# Reading the interface of a minibinder against a DUF3617 protein

The target is a DUF3617 family protein from Oxalobacteraceae, possibly a single domain of it. The site combines strands and loops, with hydrophobic side chains bordered by aspartates.

Target sequence: MLRRASLLCVTLLCLLLANQARAIWEFAERNFSASYAIYGGYLDDTVAPVAGDTKVAFRLTGTAAKDVFEAIGPDMRDGCADPQIRIRNRDMLLCRYRSKDGYRCDFGFDLSTGLSIGGTVGGAVCGE

The starting binder has 90 residues: NRKRRRYQKLTRKLMRARILYHRYKSYFTPEERKKYRKMLEKVIDRINAFLLADEDDDDAYYGILEDLKKMKRLIMRVKRRHLRKKKKKQ

The two are predicted to dock like this:
């Protein structure tokens, strides 16, 4: 009787604490640093956009890129020649960490279809 | 889910190829860069078609892997040509 009541109290306390933890978290939009480009053709050899051939490349940096990088794993093996530069991808999303300049995530879309086609790669991914 | 793992593998190989291309991009001729762009366009289109199909299409998957190998072969040919020229200067 006493042992069952004590177990029920611990169980109820754990449920209350878990419920309070969920109540603390809120969906909150955050400001972030980003840049973008509108282009035609494909990345790596772009041309001027025209109707039916218009795409966007986005680049996140800072805390937003860090949060995305940490959420997608594991690190890509043999991504950059310098093994201290960590690369991750999830689908067409590509993220990089480098101690010199931090986190970067690149992604993009074909605006005529909405399909994910990836973002820039350039020398900034593996550095220079 | 096998289709999901295959899609992730295709995108990883694509990103590796693009990273490698950018490392050696300055040694590509204009014709080689145009060829790479056409390969890239084709691979992206085929990867997206593979994802959007209802079924896990083996022929599509292995065809895309072969296209990615062709992209890597082009880049490696340019890399090797550059390394041979570097050795002759020494």

Binder helix 1 crosses target Asp91, Met92 and Val121, while helix 2 meets target Tyr42, Asp45 and Leu115. All structures and outcomes here reflect a prediction model's view of the interface, and none comes from the lab. Each step makes one or more substitutions in the current lead, the best binder so far, and is compared with it.

## 1. Arg23Leu

Predicted binding is unchanged with Arg23Leu, so the starting design remains the current lead. In helix 1, the arginine rests against target Ala81, whereas leucine only grazes target Cys126. The Ala81 contact appears dispensable.

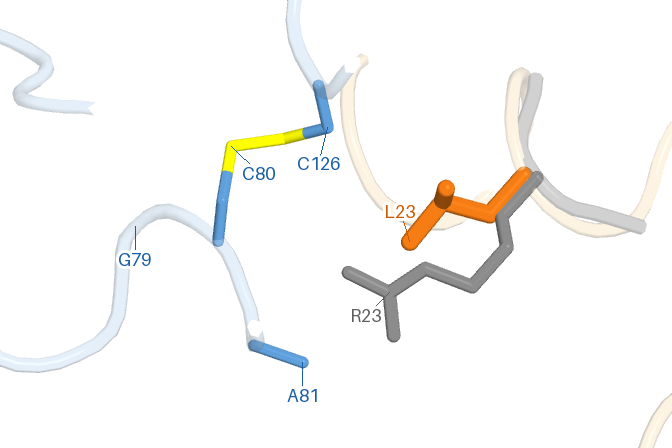
Arg23Leu near target Ala81 and Cys126, with the old side chain gray, the new one orange and target residues blue. These views use one predicted model apiece and draw its polar contacts as dashes; a bond that most other predictions lack is treated as absent in the text.

## 2. Arg23Ile + Arg37Tyr + Asn48Ile

Predicted affinity decreases sharply for Arg23Ile + Arg37Tyr + Asn48Ile. The binder docks differently, with Ile23 against target Met76, Ile87 and Leu94. In helix 2, Tyr37 trades a salt bridge with target Asp45 for packing on Tyr42, and Ile48 loses the asparagine's hold on target Leu115 and the Ser116 backbone. The new hydrophobic contacts apparently fail to compensate.

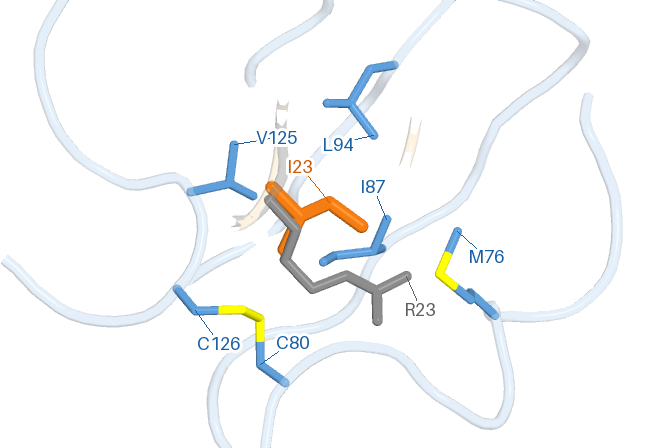
Arg23Ile near target Met76, Ile87 and Leu94, with the old binder laid onto the new pose.

## 3. Ile19Leu

Ile19Leu improves predicted binding and becomes the current lead. Isoleucine at this helix 1 position only brushes the target, but leucine settles against target Gly79, Val121 and Val125. The two are isomers, so shape is the likely explanation: leucine branches farther from the backbone and may reach this nonpolar patch more easily.

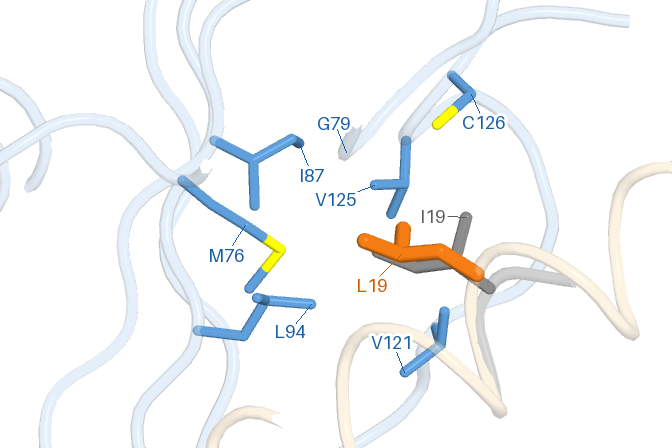
Ile19Leu among target Gly79, Val121 and Val125.

## 4. Tyr36His

Tyr36His leaves predicted binding where it was and is not kept. Either ring on helix 2 makes only glancing contact with target Asp44. Binder Ile47 also slips off target Met92, without evident cost.

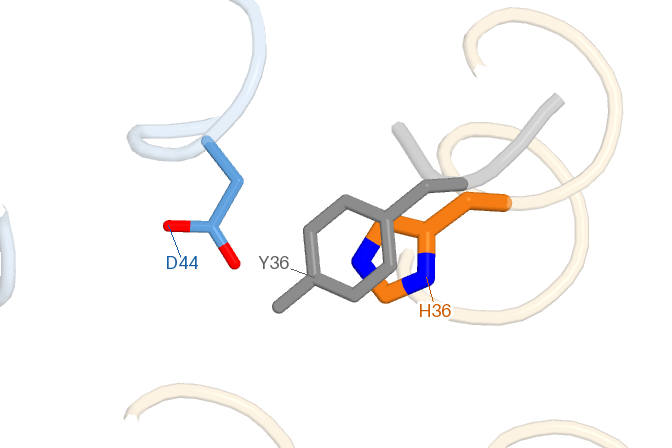
Tyr36His beside target Asp44.

## 5. Thr11Asp

With Thr11Asp, predicted affinity falls steeply. The threonine, in helix 1, hydrogen-bonds to the backbone of target Asp91 and packs against Asp91 and Met92. Aspartate still finds backbone hydrogen bonds, but gives up the Met92 packing and puts a negative charge beside Asp91. Repulsion is the probable cause, and binder Leu19 loses target Val125 as well.

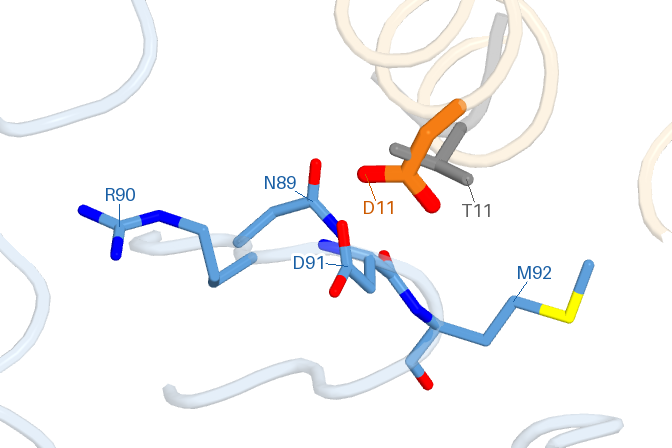
Thr11Asp beside target Asp91 and Met92.

## 6. Tyr7Arg + Arg18Leu + Asp45Leu

Predicted binding is reduced by Tyr7Arg + Arg18Leu + Asp45Leu. Arg7 gains a salt bridge to target Asp91, but binder Arg4 loses its own, and binder Thr11 loses contacts too. Leu18 lacks the arginine's hydrogen bond to the target Gly119 backbone and its packing on Val121. Binder position 45 has little contact either way, so the helix 1 changes seem the likelier cause.

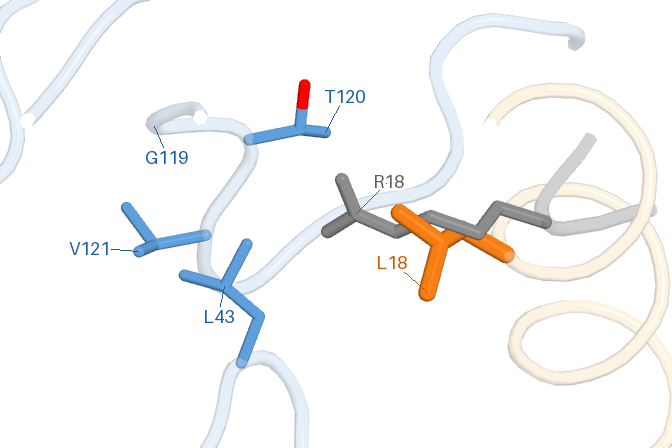
Arg18Leu near target Leu43, Gly119 and Val121.

## 7. Arg33Lys

Arg33Lys makes no real difference to predicted binding, and the current lead stays. Neither side chain at this helix 2 position steadily engages the target, and the positive charge is preserved.

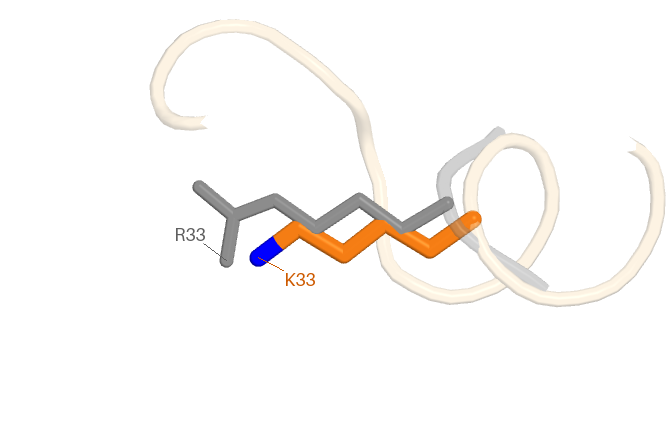
Arg33Lys, with no target residue close enough to draw.

## 8. Arg12Gln

Predicted affinity holds level with Arg12Gln, which is not carried forward. In helix 1, arginine skims target Met76 and Asn89, while glutamine packs on Met76 and binder Gln8 gains a hydrogen bond to Asn89. Extra contacts do not necessarily make a better design.

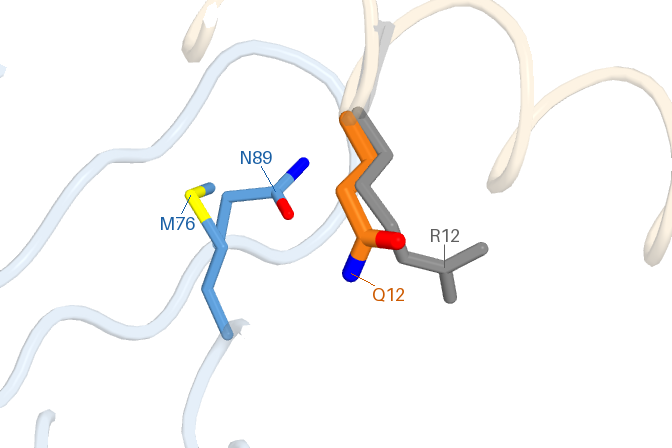
Arg12Gln near target Met76 and Asn89.

## 9. Arg18Pro

Arg18Pro greatly reduces predicted binding. No reliable docking emerges, so the new contacts cannot be read. Proline cannot reproduce arginine's reach to target Gly119 and Val121. It also lacks the backbone NH that a helix needs, and may distort helix 1.

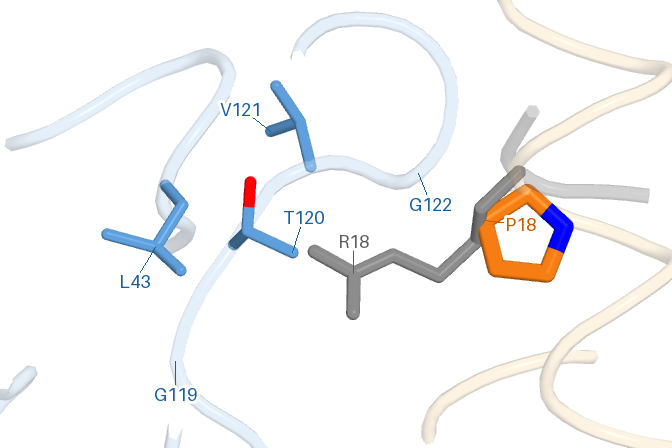
Arg18Pro near target Gly119 and Val121.

## 10. Leu14Phe + Arg18Met + Leu52Trp

For Leu14Phe + Arg18Met + Leu52Trp, predicted affinity decreases. The larger Phe14 and Trp52 keep their respective target partners, Met92 and Leu115. Met18 retains Val121 but cannot donate the hydrogen bond to Gly119, a loss shared with Leu18. Binder Ile44 also leaves target Ile117, and Asn48 loses its bond to target Ser116, so the cause may not lie at position 18 alone.

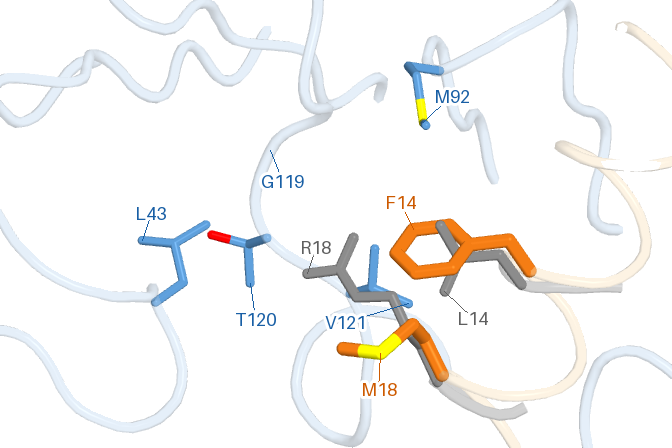
Arg18Met and Leu14Phe near target Met92, Gly119 and Val121.

## 11. Met15Glu + His22Phe + Ile44Trp

Predicted binding is severely reduced with Met15Glu + His22Phe + Ile44Trp, and the binder's placement becomes uncertain. In the current lead, Met15 lies against target Asn89, Met92 and Leu94, His22 against Val121 and Gly122, and Ile44 against Ile117. A charge in the largely nonpolar surroundings of position 15 could be costly, as could the bulkier rings, but these effects cannot be separated.

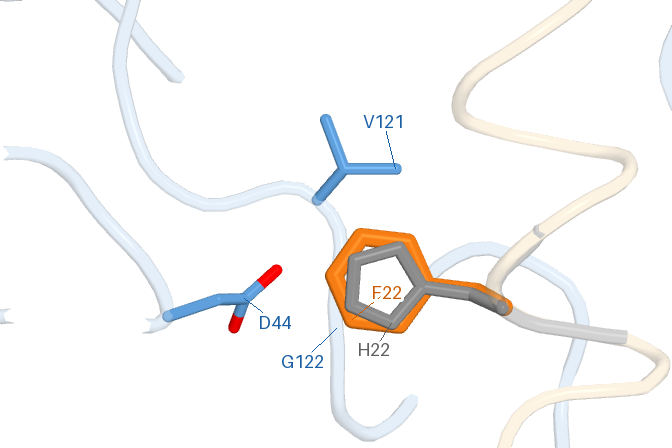
His22Phe near target Asp44, Val121 and Gly122, with the variant laid onto the earlier design's pose.

## 12. Tyr7Phe + Arg12His + Asn48Ser

Tyr7Phe + Arg12His + Asn48Ser lowers predicted affinity. Phe7 still rests on target Asp91, and His12 gains packing on target Met76 and a hydrogen bond to Asn89. The shorter Ser48, however, loses the Ser116 backbone bond and scarcely reaches Leu115. That may contribute, alongside binder Thr11 losing its bond to Asp91 and Ile47 leaving Met92.

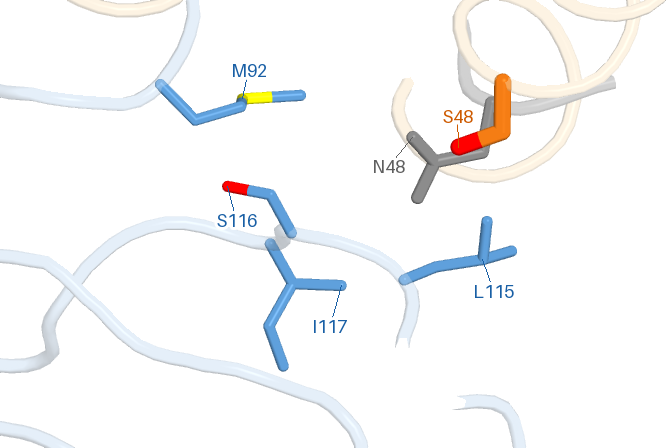
Asn48Ser near target Leu115 and Ser116.

## 13. Leu40Val

Predicted binding is essentially the same with Leu40Val, so the current lead keeps leucine. From helix 2, leucine lightly touches target Leu43 and valine lightly touches Asp44. There seems to be little packing to lose.

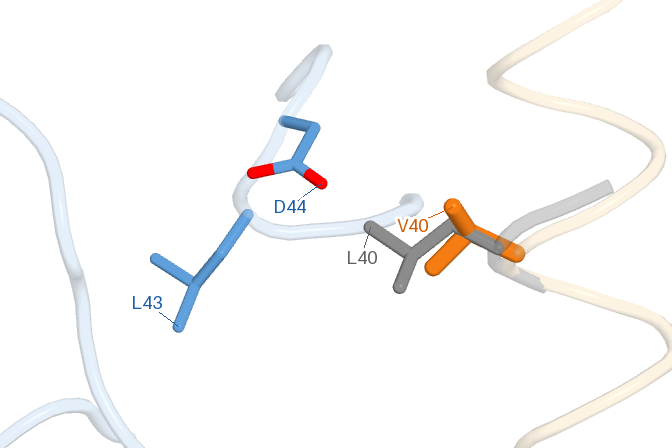
Leu40Val beside target Leu43 and Asp44.

## 14. Leu14Ala + Lys25Glu + Ile47Phe

A large decrease in predicted affinity follows Leu14Ala + Lys25Glu + Ile47Phe. Leu14 and Ile47 both cover target Met92 in the current lead. The variant shifts to another pose, where Ala14 just reaches target Leu43, Phe47 meets Tyr42 and Glu25 has no stable partner. Disturbed packing around Met92 is a plausible cause, though a new negative charge near target Asp44 could also matter.

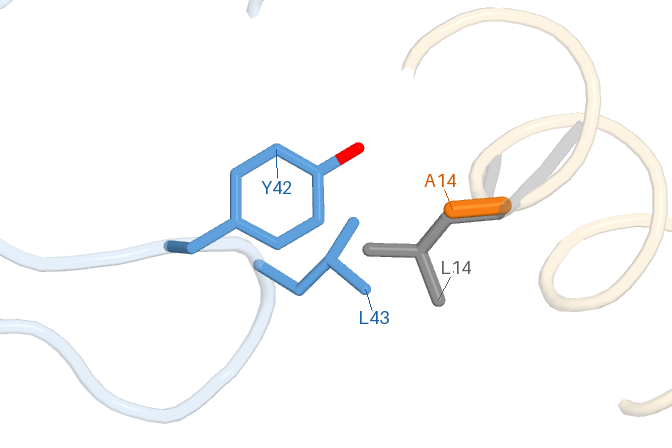
Leu14Ala near target Tyr42 and Leu43, with the old binder laid onto the new pose.

## 15. Leu19Tyr

Leu19Tyr reduces predicted binding drastically, leaving no dependable pose. The patch formed by target Gly79, Val121 and Val125 accommodates leucine, but a long, rigid ring with a hydroxyl probably does not fit. Together with step 3, this suggests a position that is selective about shape.

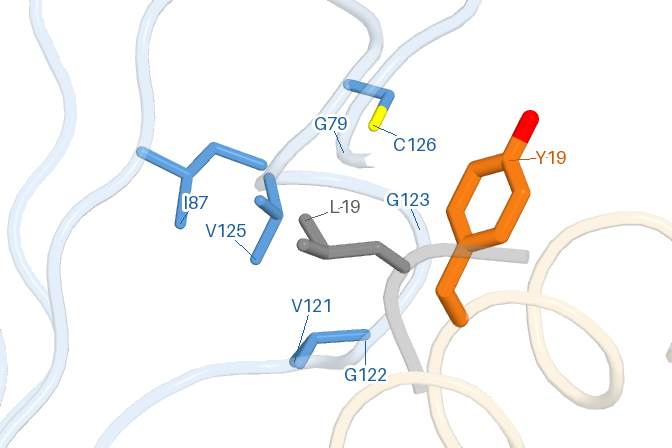
Leu19Tyr among target Gly79, Val121 and Val125.

## 16. Met15Phe + Tyr36Phe + Glu41Ile

Predicted affinity decreases with Met15Phe + Tyr36Phe + Glu41Ile. Phe15 keeps methionine's partners and adds target Val121, Phe36 loses a faint contact with target Asp44, and Ile41 packs on target Tyr42 as glutamate does. These contacts do not explain the decline.

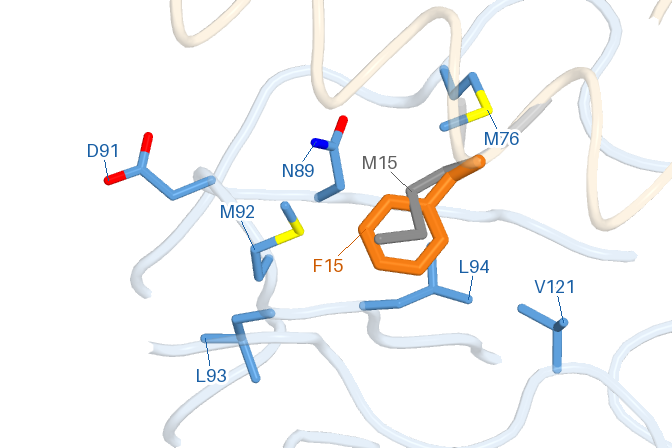
Met15Phe among target Asn89, Met92, Leu94 and Val121.

## 17. His22Gly + Arg37Asn + Lys70Glu

Predicted binding is improved by His22Gly + Arg37Asn + Lys70Glu, giving a new current lead. Gly22 gives up packing on target Val121 and Gly122. Asn37 replaces the salt bridge to target Asp45 with a hydrogen bond and adds packing on Tyr42. Position 70, in helix 3, has no lasting target contact before or after.

Elsewhere, binder Arg18 gains target Leu43, Leu19 gains Cys126 and Tyr21 hydrogen-bonds to Asp45, while Arg23 leaves Ala81. Smaller side chains may let the helices settle better, but no single substitution can be credited.

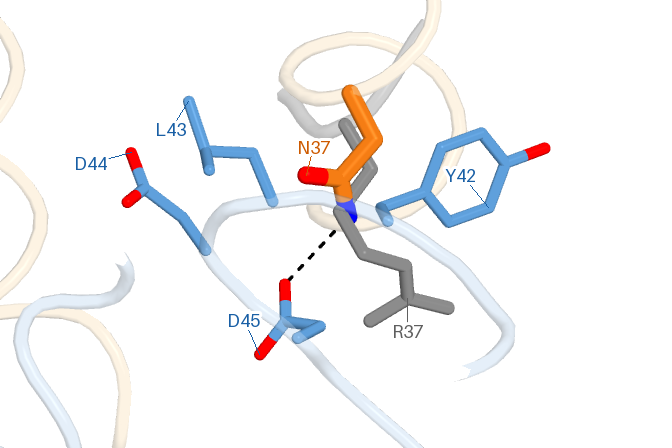
Arg37Asn near target Tyr42 and Asp45.

## What this target wants from a binder

The best design overall carries Ile19Leu + His22Gly + Arg37Asn + Lys70Glu. Its predicted binding is greatly improved over the start, and its interface is modelled with confidence.

Final sequence: NRKRRRYQKLTRKLMRARLLYGRYKSYFTPEERKKYNKMLEKVIDRINAFLLADEDDDDAYYGILEDLKEMKRLIMRVKRRHLRKKKKKQ

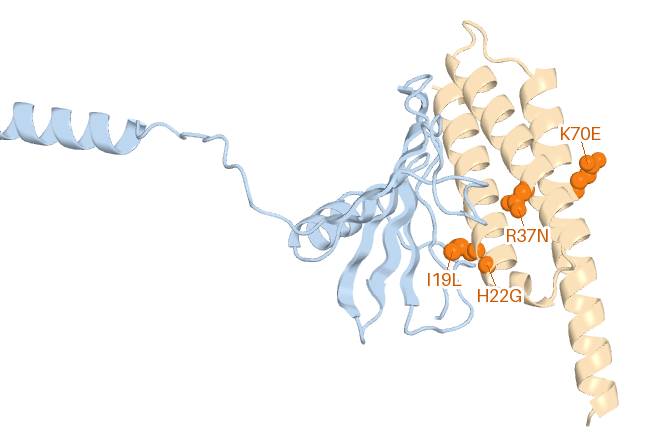
The final complex, with the target pale blue, the binder pale orange and side chains that differ from the start as orange spheres.

The predictions favor a hydrophobic core of moderately sized side chains. Binder Leu19, the only substitution shown to help on its own, lies against target Gly79, Ile87, Val125 and Cys126 in the final model. Binder Leu14, Met15 and Ile47 cover target Met92, while Ile44 and Leu52 meet Ile117 and Leu115, although these five are never varied alone.

Around that core, the predictions favor hydrogen-bond donors that reach the target's backbone: Thr11 to Asp91, Arg18 to Gly119 and Asn48 to Ser116. Every variant that replaces one fares worse, though often with other substitutions present. The target's aspartates are met by positive or neutral polar partners, with binder Arg4 at Asp91, Arg18 and Tyr36 at Asp44, and Tyr21, Lys25 and Asn37 at Asp45.

Binder positions 12, 23, 33, 36 and 40 each tolerate the substitution tested alone there, without predicted gain. The clearest things to avoid, on these predictions, are a negative charge at position 11, proline at 18 and a bulky ring such as tyrosine at 19.